Designing a minibinder for a DUF4431 domain

How can a small helical protein grip a surface made largely of loops, where histidines and charges of both signs lie among hydrophobic side chains? Burying polar groups costs hydration, which new interactions must repay. That is the problem at this site on a DUF4431 domain-containing protein from Terriglobia. All structures and binding effects here are computed, not measured.

Target: MSLPRTGVLLLLVLSLSCPAQVELSGCRSYEPAVVALHGTLVRKTFAGPPNYRDIRKGDKAETYWLLNLDSPICLNEDKAEPDLNPAQKNVRRVQLVLDQEAYEHFKAMLGKRVVATGSLFGAHTGHHHTPVLLRVSSLEQPHWN

Starting binder: MRFPFDAALEERLREAALEMVSADPDEIMDILDEIIEGRPEAEAVAIERFLIRFLRQYRRKTGRDPEEFFRYFLAQN

Modelled complex:
């Protein structure tokens, strides 16, 4: 009685077909990877210092640009910095980090659909109002009719 | 090494880092807000990440001298 050890064959096939290592959902990577995100550019005001809770109670208003993504993204954990850059699911909105000149240069794009290119990082202070932020290197409008 | 610091900024980072190790969360935000005042957003983010990474790594070490750990941390980053 010598039946083939199909269990060994099955195990080897199954372990080779484990797609978790291949990032099946096409999740994005955190910095220093460069990504391009599609969404609508908006401006929003948040409560800032000293308590980051309520402008009416004396906290300063701080205004940031956000990208409302066309489709949600996920992020793979940054294994080098998992506390700062954790895995994320269903990210729909990212706060943008722009230099001073970029605000004036791109202000005509507010309210419009754009492609934002840059690097993703996780929120880590009271100035960060979305779980994931994009440090922007460029903003472009897609061509429309 | 992602963000080069000049000598003046490095000294300010050292001072902020040493203040943060014994600060509560509100004091930490005050310290961060002071050092980033007037800086471009991208530079402010780099400074905040450096100091927050320092604080988190320092808190994982058993009772080491903060200034000696800062010098080690700076050399590694």
């Amino acid at each position: 009685m010598s039946l083939p050890r199909t269990g060994v064959l099955l195990l080897l096939v199954l372990s080779l077909s484990c797609p978790a290592q291949v990032e099946l959902s096409g999740c994005r990577s955190y910095e220093p990877a460069v990504v391009a995100l599609h969404g609508t550019l908006v401006r929003k005001t948040f409560a800032g210092p000293p308590n980051y809770r309520d402008i009416r109670k004396g906290d300063k208003a701080e205004t940031y640009w956000l990208l409302n993504l066309d489709s949600p993204i996920c992020l793979n954990e940054d294994k080098a910095e998992p506390d700062l850059n954790p895995a994320q699911k269903n990210v729909r909105r990212v706060q943008l980090v722009l230099d001073q000149e970029a605000y004036e240069h791109f202000k005509a794009m507010l309210g419009k659909r754009v492609v934002a290119t840059g690097s993703l990082f996780g929120a880590h202070t009271g100035h960060h109002h979305t779980p994931v932020l994009l440090r922007v290197s460029s903003l472009e409008q897609p061509h429309w009719n | 090494m992602r963000f080069p610091f000049d000598a003046a900024l490095e000294e300010r980072l050292r001072e902020a880092a040493l203040e943060m190790v014994s600060a509560d969360p509100d004091e930490i935000m005050d310290i961060l807000d002071e050092i980033i005042e007037g800086r471009p957003e991208a530079e402010a983010v780099a400074i905040e990440r450096f100091l927050i990474r320092f604080l988190r790594q320092y808190r994982r070490k058993t009772g080491r001298d903060p200034e000696e750990f800062f010098r080690y941390f700076l050399a590694q980053n």

Each step makes replacements in the reference, the best binder so far. The starting design is the first reference and has no reliable modelled pose.

1. What do M29Q in helix 2 and V45A in helix 3 do? Result: The variant underperforms in silico. One position turns polar and the other shrinks, but neither design docks convincingly, so contacts offer no explanation.

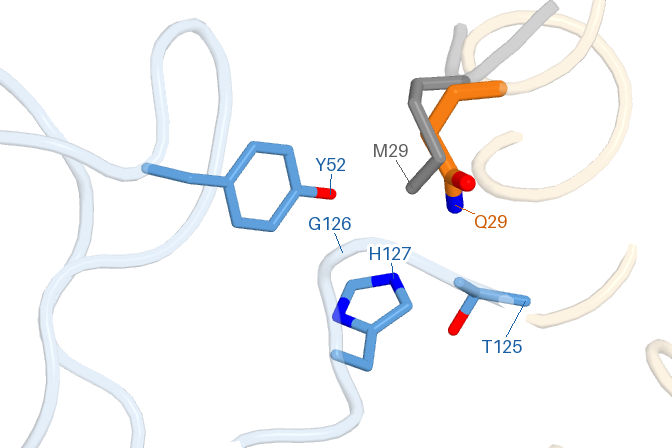
M29Q near target Y52 and G126, with old side chains gray, new ones orange and target residues blue. Here and below, any dashes link polar atoms that lie close in one sampled model; some don't hold up in repeat predictions, and the text doesn't count them.

2. How do E41M and R53Y, both in helix 3, fare? Result: Binding is predicted to be weaker. Two charges give way to neutral side chains, and the pose stays uncertain.

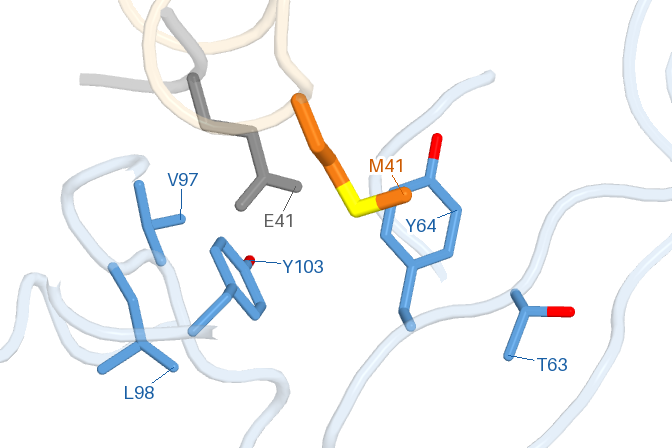
E41M near target Y64, V97 and Y103.

3. What follows from V45I, E48R and R56Y in helix 3? Result: By the model, binding is less likely. Added bulk, a reversed charge and a new ring yield no dependable pose.

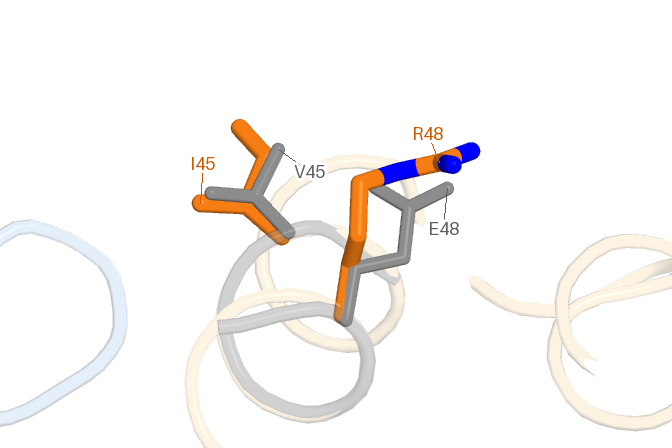
V45I and E48R, with no target residue close enough to draw.

4. What about I36V in helix 2 with E43V in helix 3? Result: This pair underperforms in silico. Valine is a poor helix former, but with no settled pose the cause is unknown.

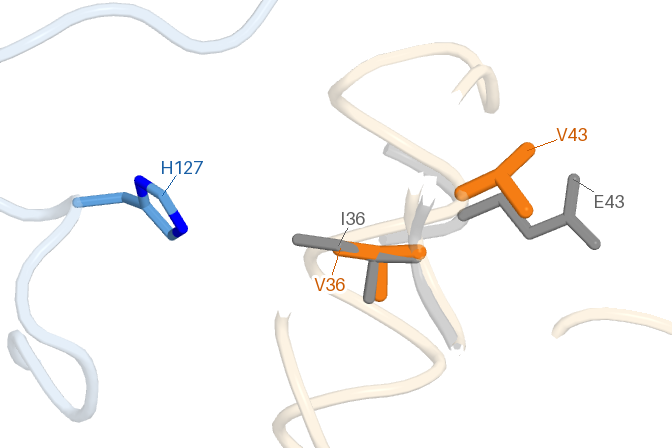
I36V and E43V, with target H127.

5. How do I36Y, E41R and R56A compare? Result: The variant is predicted to bind more weakly. Adding a ring and relocating a positive charge leave the docking unresolved, and the start remains the reference.

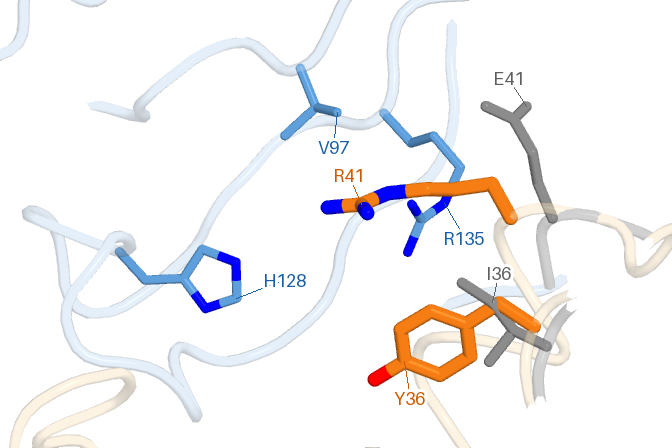
E41R and I36Y, with target V97, H128 and R135.

6. What happens when M29Q accompanies A46E in helix 3? Result: The modelled interface improves, and this becomes the reference. A credible pose appears: binder Q29 rests on target Y52 and hydrogen-bonds to the target's G126 backbone, while binder E46 forms a salt bridge with target R135. Step 1 shows that Q29 does not guarantee a gain.

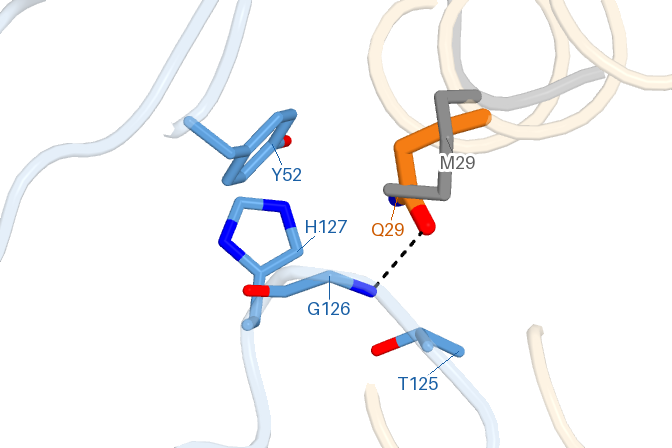
M29Q near target Y52, T125, G126 and H127.

7. What do D33N, E41M and R56E do? Result: Predicted binding is far weaker, with no trustworthy pose. In the reference, binder D33 hydrogen-bonds to target Y52 and H127, and binder E41 lies against target Y64 and V97, hydrogen-bonding to Y103. Binder R56 pairs with target D83, which glutamate would probably repel. Any of the three could be responsible.

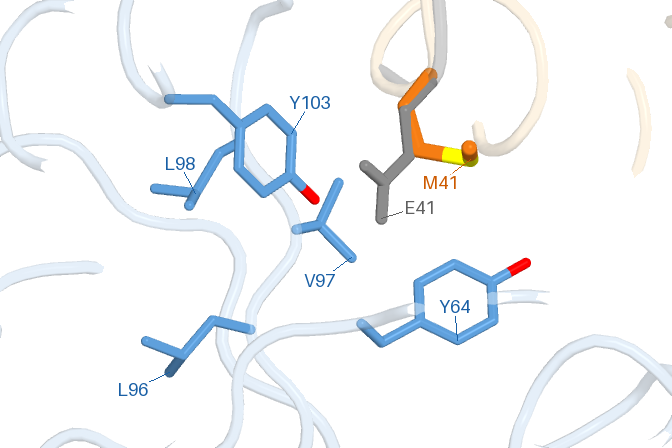
E41M near target Y64, V97 and Y103.

8. How do I52V and R56V in helix 3 fare? Result: They outperform in silico and are kept. Binder I52 only grazed target L84 and H124, whereas V52 settles against H124. Binder V56 gives up the salt bridge to target D83 but still packs against D83 and L84, suggesting that fit can substitute for charge here.

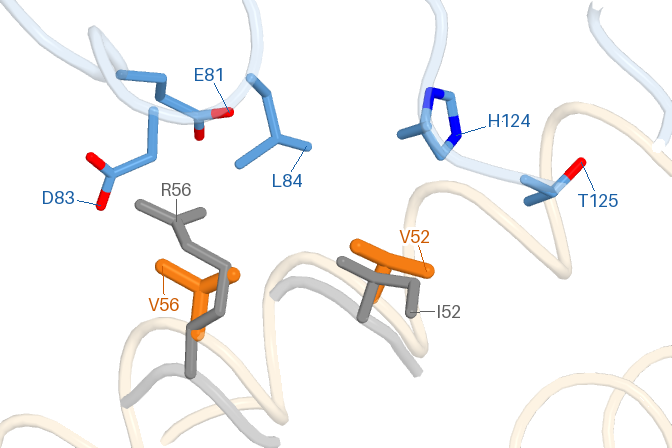
R56V and I52V near target D83, L84 and H124.

9. What follows from E46A and E48S? Result: The modelled interface deteriorates sharply, and the pose becomes unreliable. Binder E46 paired with target R135, and binder E48 hydrogen-bonded to target T125. The short, neutral replacements probably cannot reproduce these links.

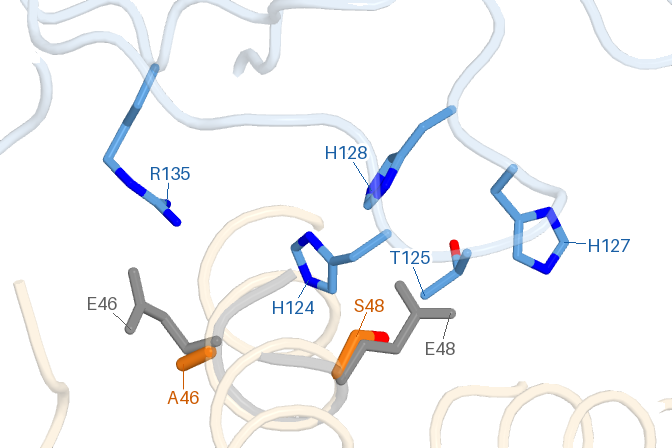
E48S and E46A near target T125 and R135.

10. What about L32I, V45F and V52I? Result: Binding is much less likely by the model, which cannot place the variant reliably. Binder L32 lay against target T125, binder V45 against target V97 and F121, and binder V52 against target H124. Phenylalanine may crowd its site, though it is not tested alone.

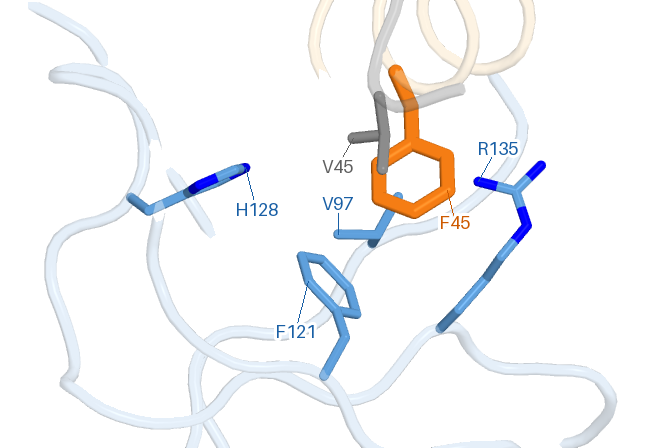
V45F near target V97 and F121.

11. How do R49L and R60K in helix 3 compare? Result: This variant is predicted to bind more tightly and becomes the reference. Binder R49 paired with target E31 but sat near the positive target R135. Leucine keeps its packing on target H124, and relief of repulsion may outweigh the lost bridge. Binder K60 preserves arginine's salt bridge to target D83.

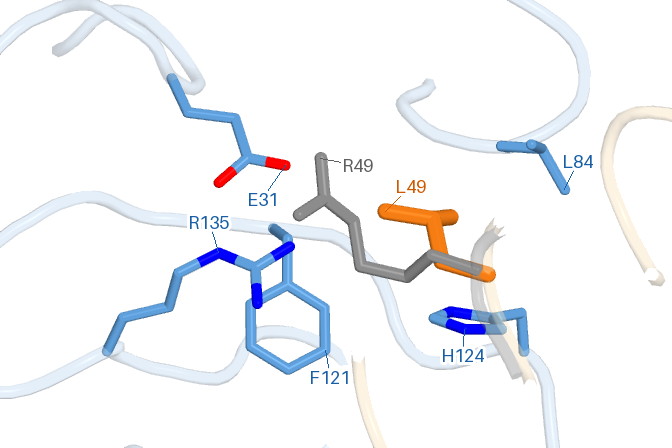
R49L near target E31, H124 and R135.

12. What do M1K, at the binder's tip, and Q29Y do? Result: The pair underperforms badly in silico. Binder position 1 makes no lasting contact either way. Binder Y29 still touches target Y52 but lacks glutamine's hydrogen bond to the target's G126 backbone, the likelier cause.

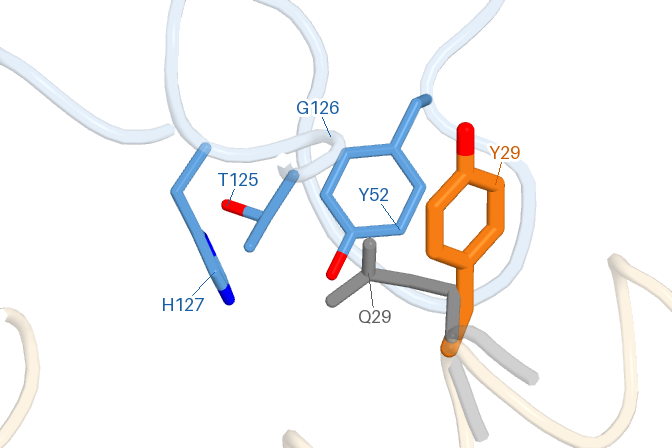
Q29Y near target Y52 and G126.

13. What happens with D26R in helix 2, R39Y in a loop and Q57R in helix 3? Result: The modelled interface improves, and all three carry forward. Binder D26 had no stable partner, whereas R26 hydrogen-bonds to target N51 and the P50 backbone. Binder R57 turns a glancing contact with target E81 into a salt bridge. Binder position 39 stays clear of the target.

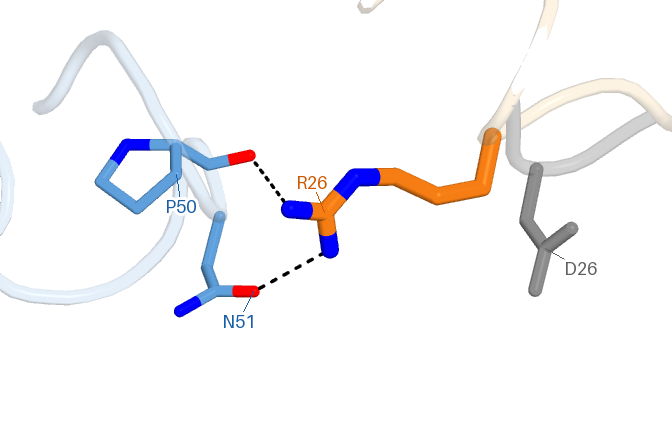
D26R near target P50 and N51.

14. How do P40L, L49Q and R57T fare? Result: Predicted binding is much weaker, and the docking becomes uncertain. Binder P40 only brushed target Q100, but may have stiffened its own loop. Glutamine replaces binder L49's nonpolar contact with target H124, and threonine cannot supply binder R57's salt bridge to target E81.

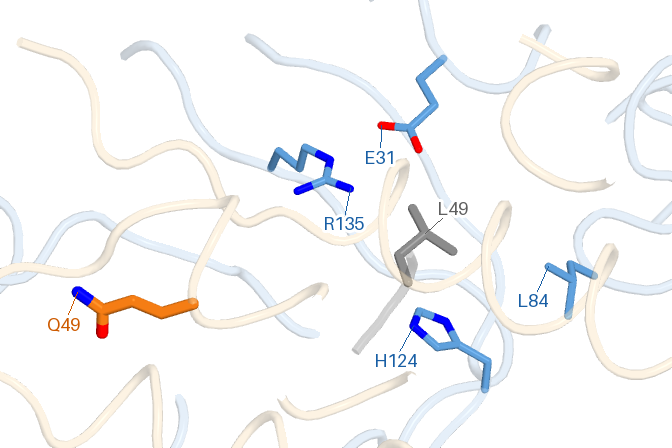
L49Q near target E31, H124 and R135.

15. What about A42I and E48T? Result: The modelled interface deteriorates greatly, leaving no dependable pose. Binder A42 skimmed target V97, L98, D99 and R135, and binder E48 rested on target T125. Both new side chains branch near the backbone, which may strain the helix or the fit.

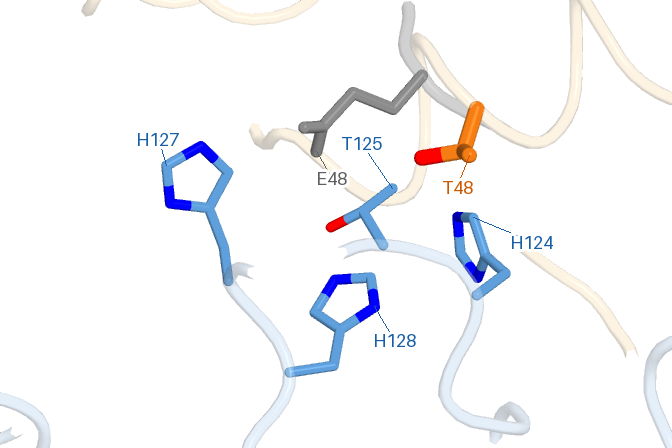
E48T near target H124, T125 and H127.

16. What follows from E46G and E48K? Result: By the model, binding is far less likely, with no clear pose. Binder E46 only grazes target R135 in this reference, but glycine may loosen the helix. Lysine reverses the charge of binder E48 beside target T125.

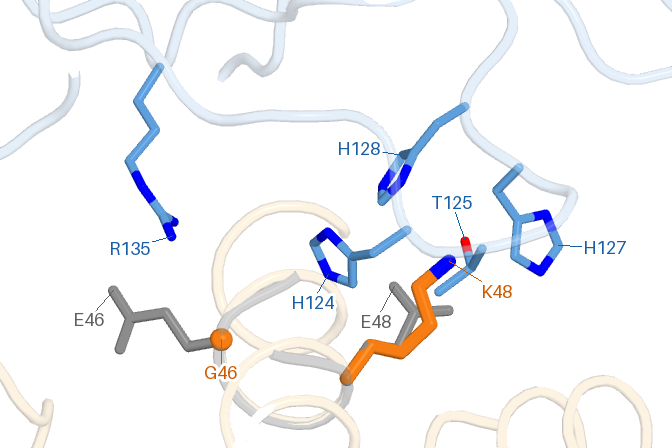
E48K and E46G near target T125 and R135.

17. How do E41D, R53F and V56W compare? Result: They underperform severely in silico, and the pose is no longer credible. Aspartate keeps binder E41's charge but may fall short of target Y103. Large rings replace binder R53, which lay on target E81, and binder V56, which lay on target D83 and L84, and may not fit.

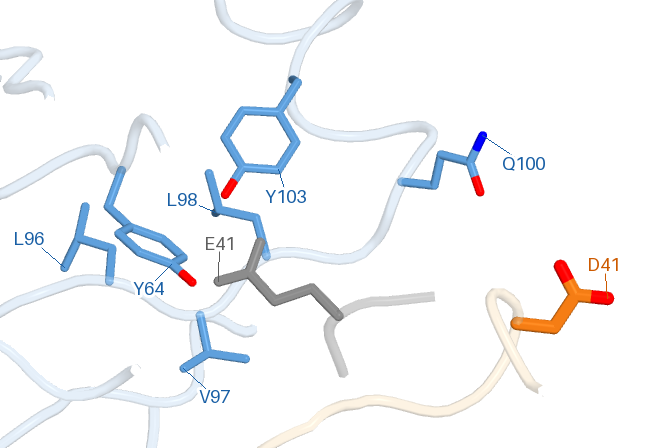
E41D near target Y64, V97 and Y103.

18. What do R26E, A42E and, in helix 4, F70M do? Result: The variant is predicted to bind more tightly and is kept. The pose shifts, and binder E26 trades arginine's contacts with target P50 and N51 for a salt bridge to target R53. Binder M70 packs against target L84 and H124, where phenylalanine had no steady contact, and binder E48 regains its hydrogen bond to target T125. Binder E42 presses on target D99 despite their like charges, so it may simply be tolerated.

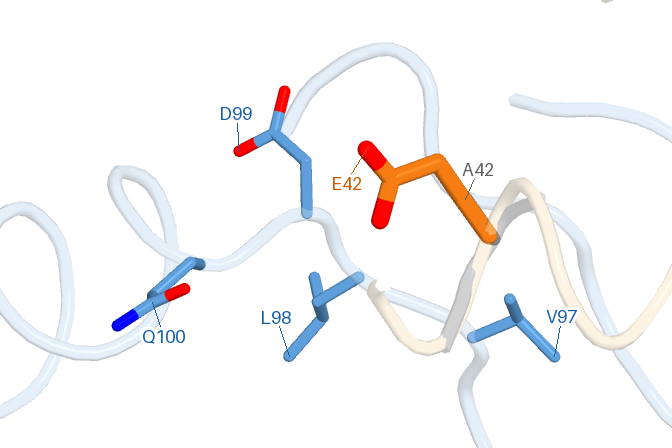
A42E near target V97, L98, D99 and Q100.

The design from step 18 is the best overall, far outperforming the start in silico with a confidently modelled interface.

Final binder: MRFPFDAALEERLREAALEMVSADPEEIQDILDEIIEGYPEEEAVEIELFLVRFLVRYRKKTGRDPEEFMRYFLAQN

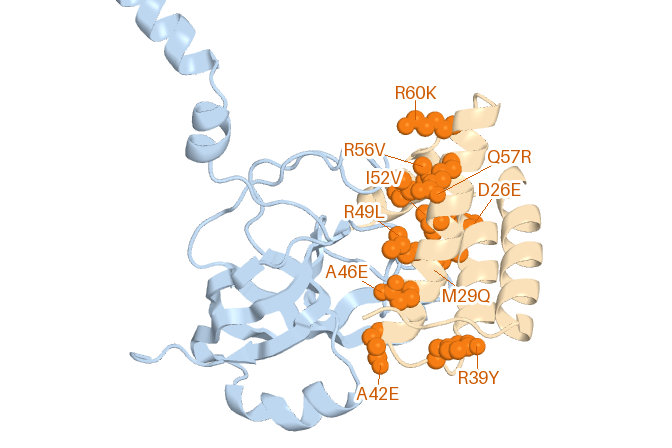
The final complex, with the target pale blue, the binder pale orange and side chains that differ from the start as orange spheres.

What does this target want? Because replacements came in groups, individual preferences are inferences. The predictions favor a nonpolar stripe on binder helix 3: V45 against target V97 and F121, L49 and V52 against target H124, and V56 against target L84. Binder helix 4 extends it with M70, F69, F73 and L74, the last three meeting target T125, Y52 and A123 respectively.

Around this core, they favor hydrogen bonding from binder Q29 to the target's G126 backbone, binder D33 to target Y52 and H127, binder E41 to target Y103, and binder E48 to target T125. Charges are best matched: binder E26 and E46 face target R53 and R135, while binder R53, R57 and K60 face target E81 and D83.

The predictions argue against rings at binder positions 29, 45, 53 and 56, and against replacing the glutamates at 41 and 48. Every variant making such a change underperforms, although always in company with other replacements.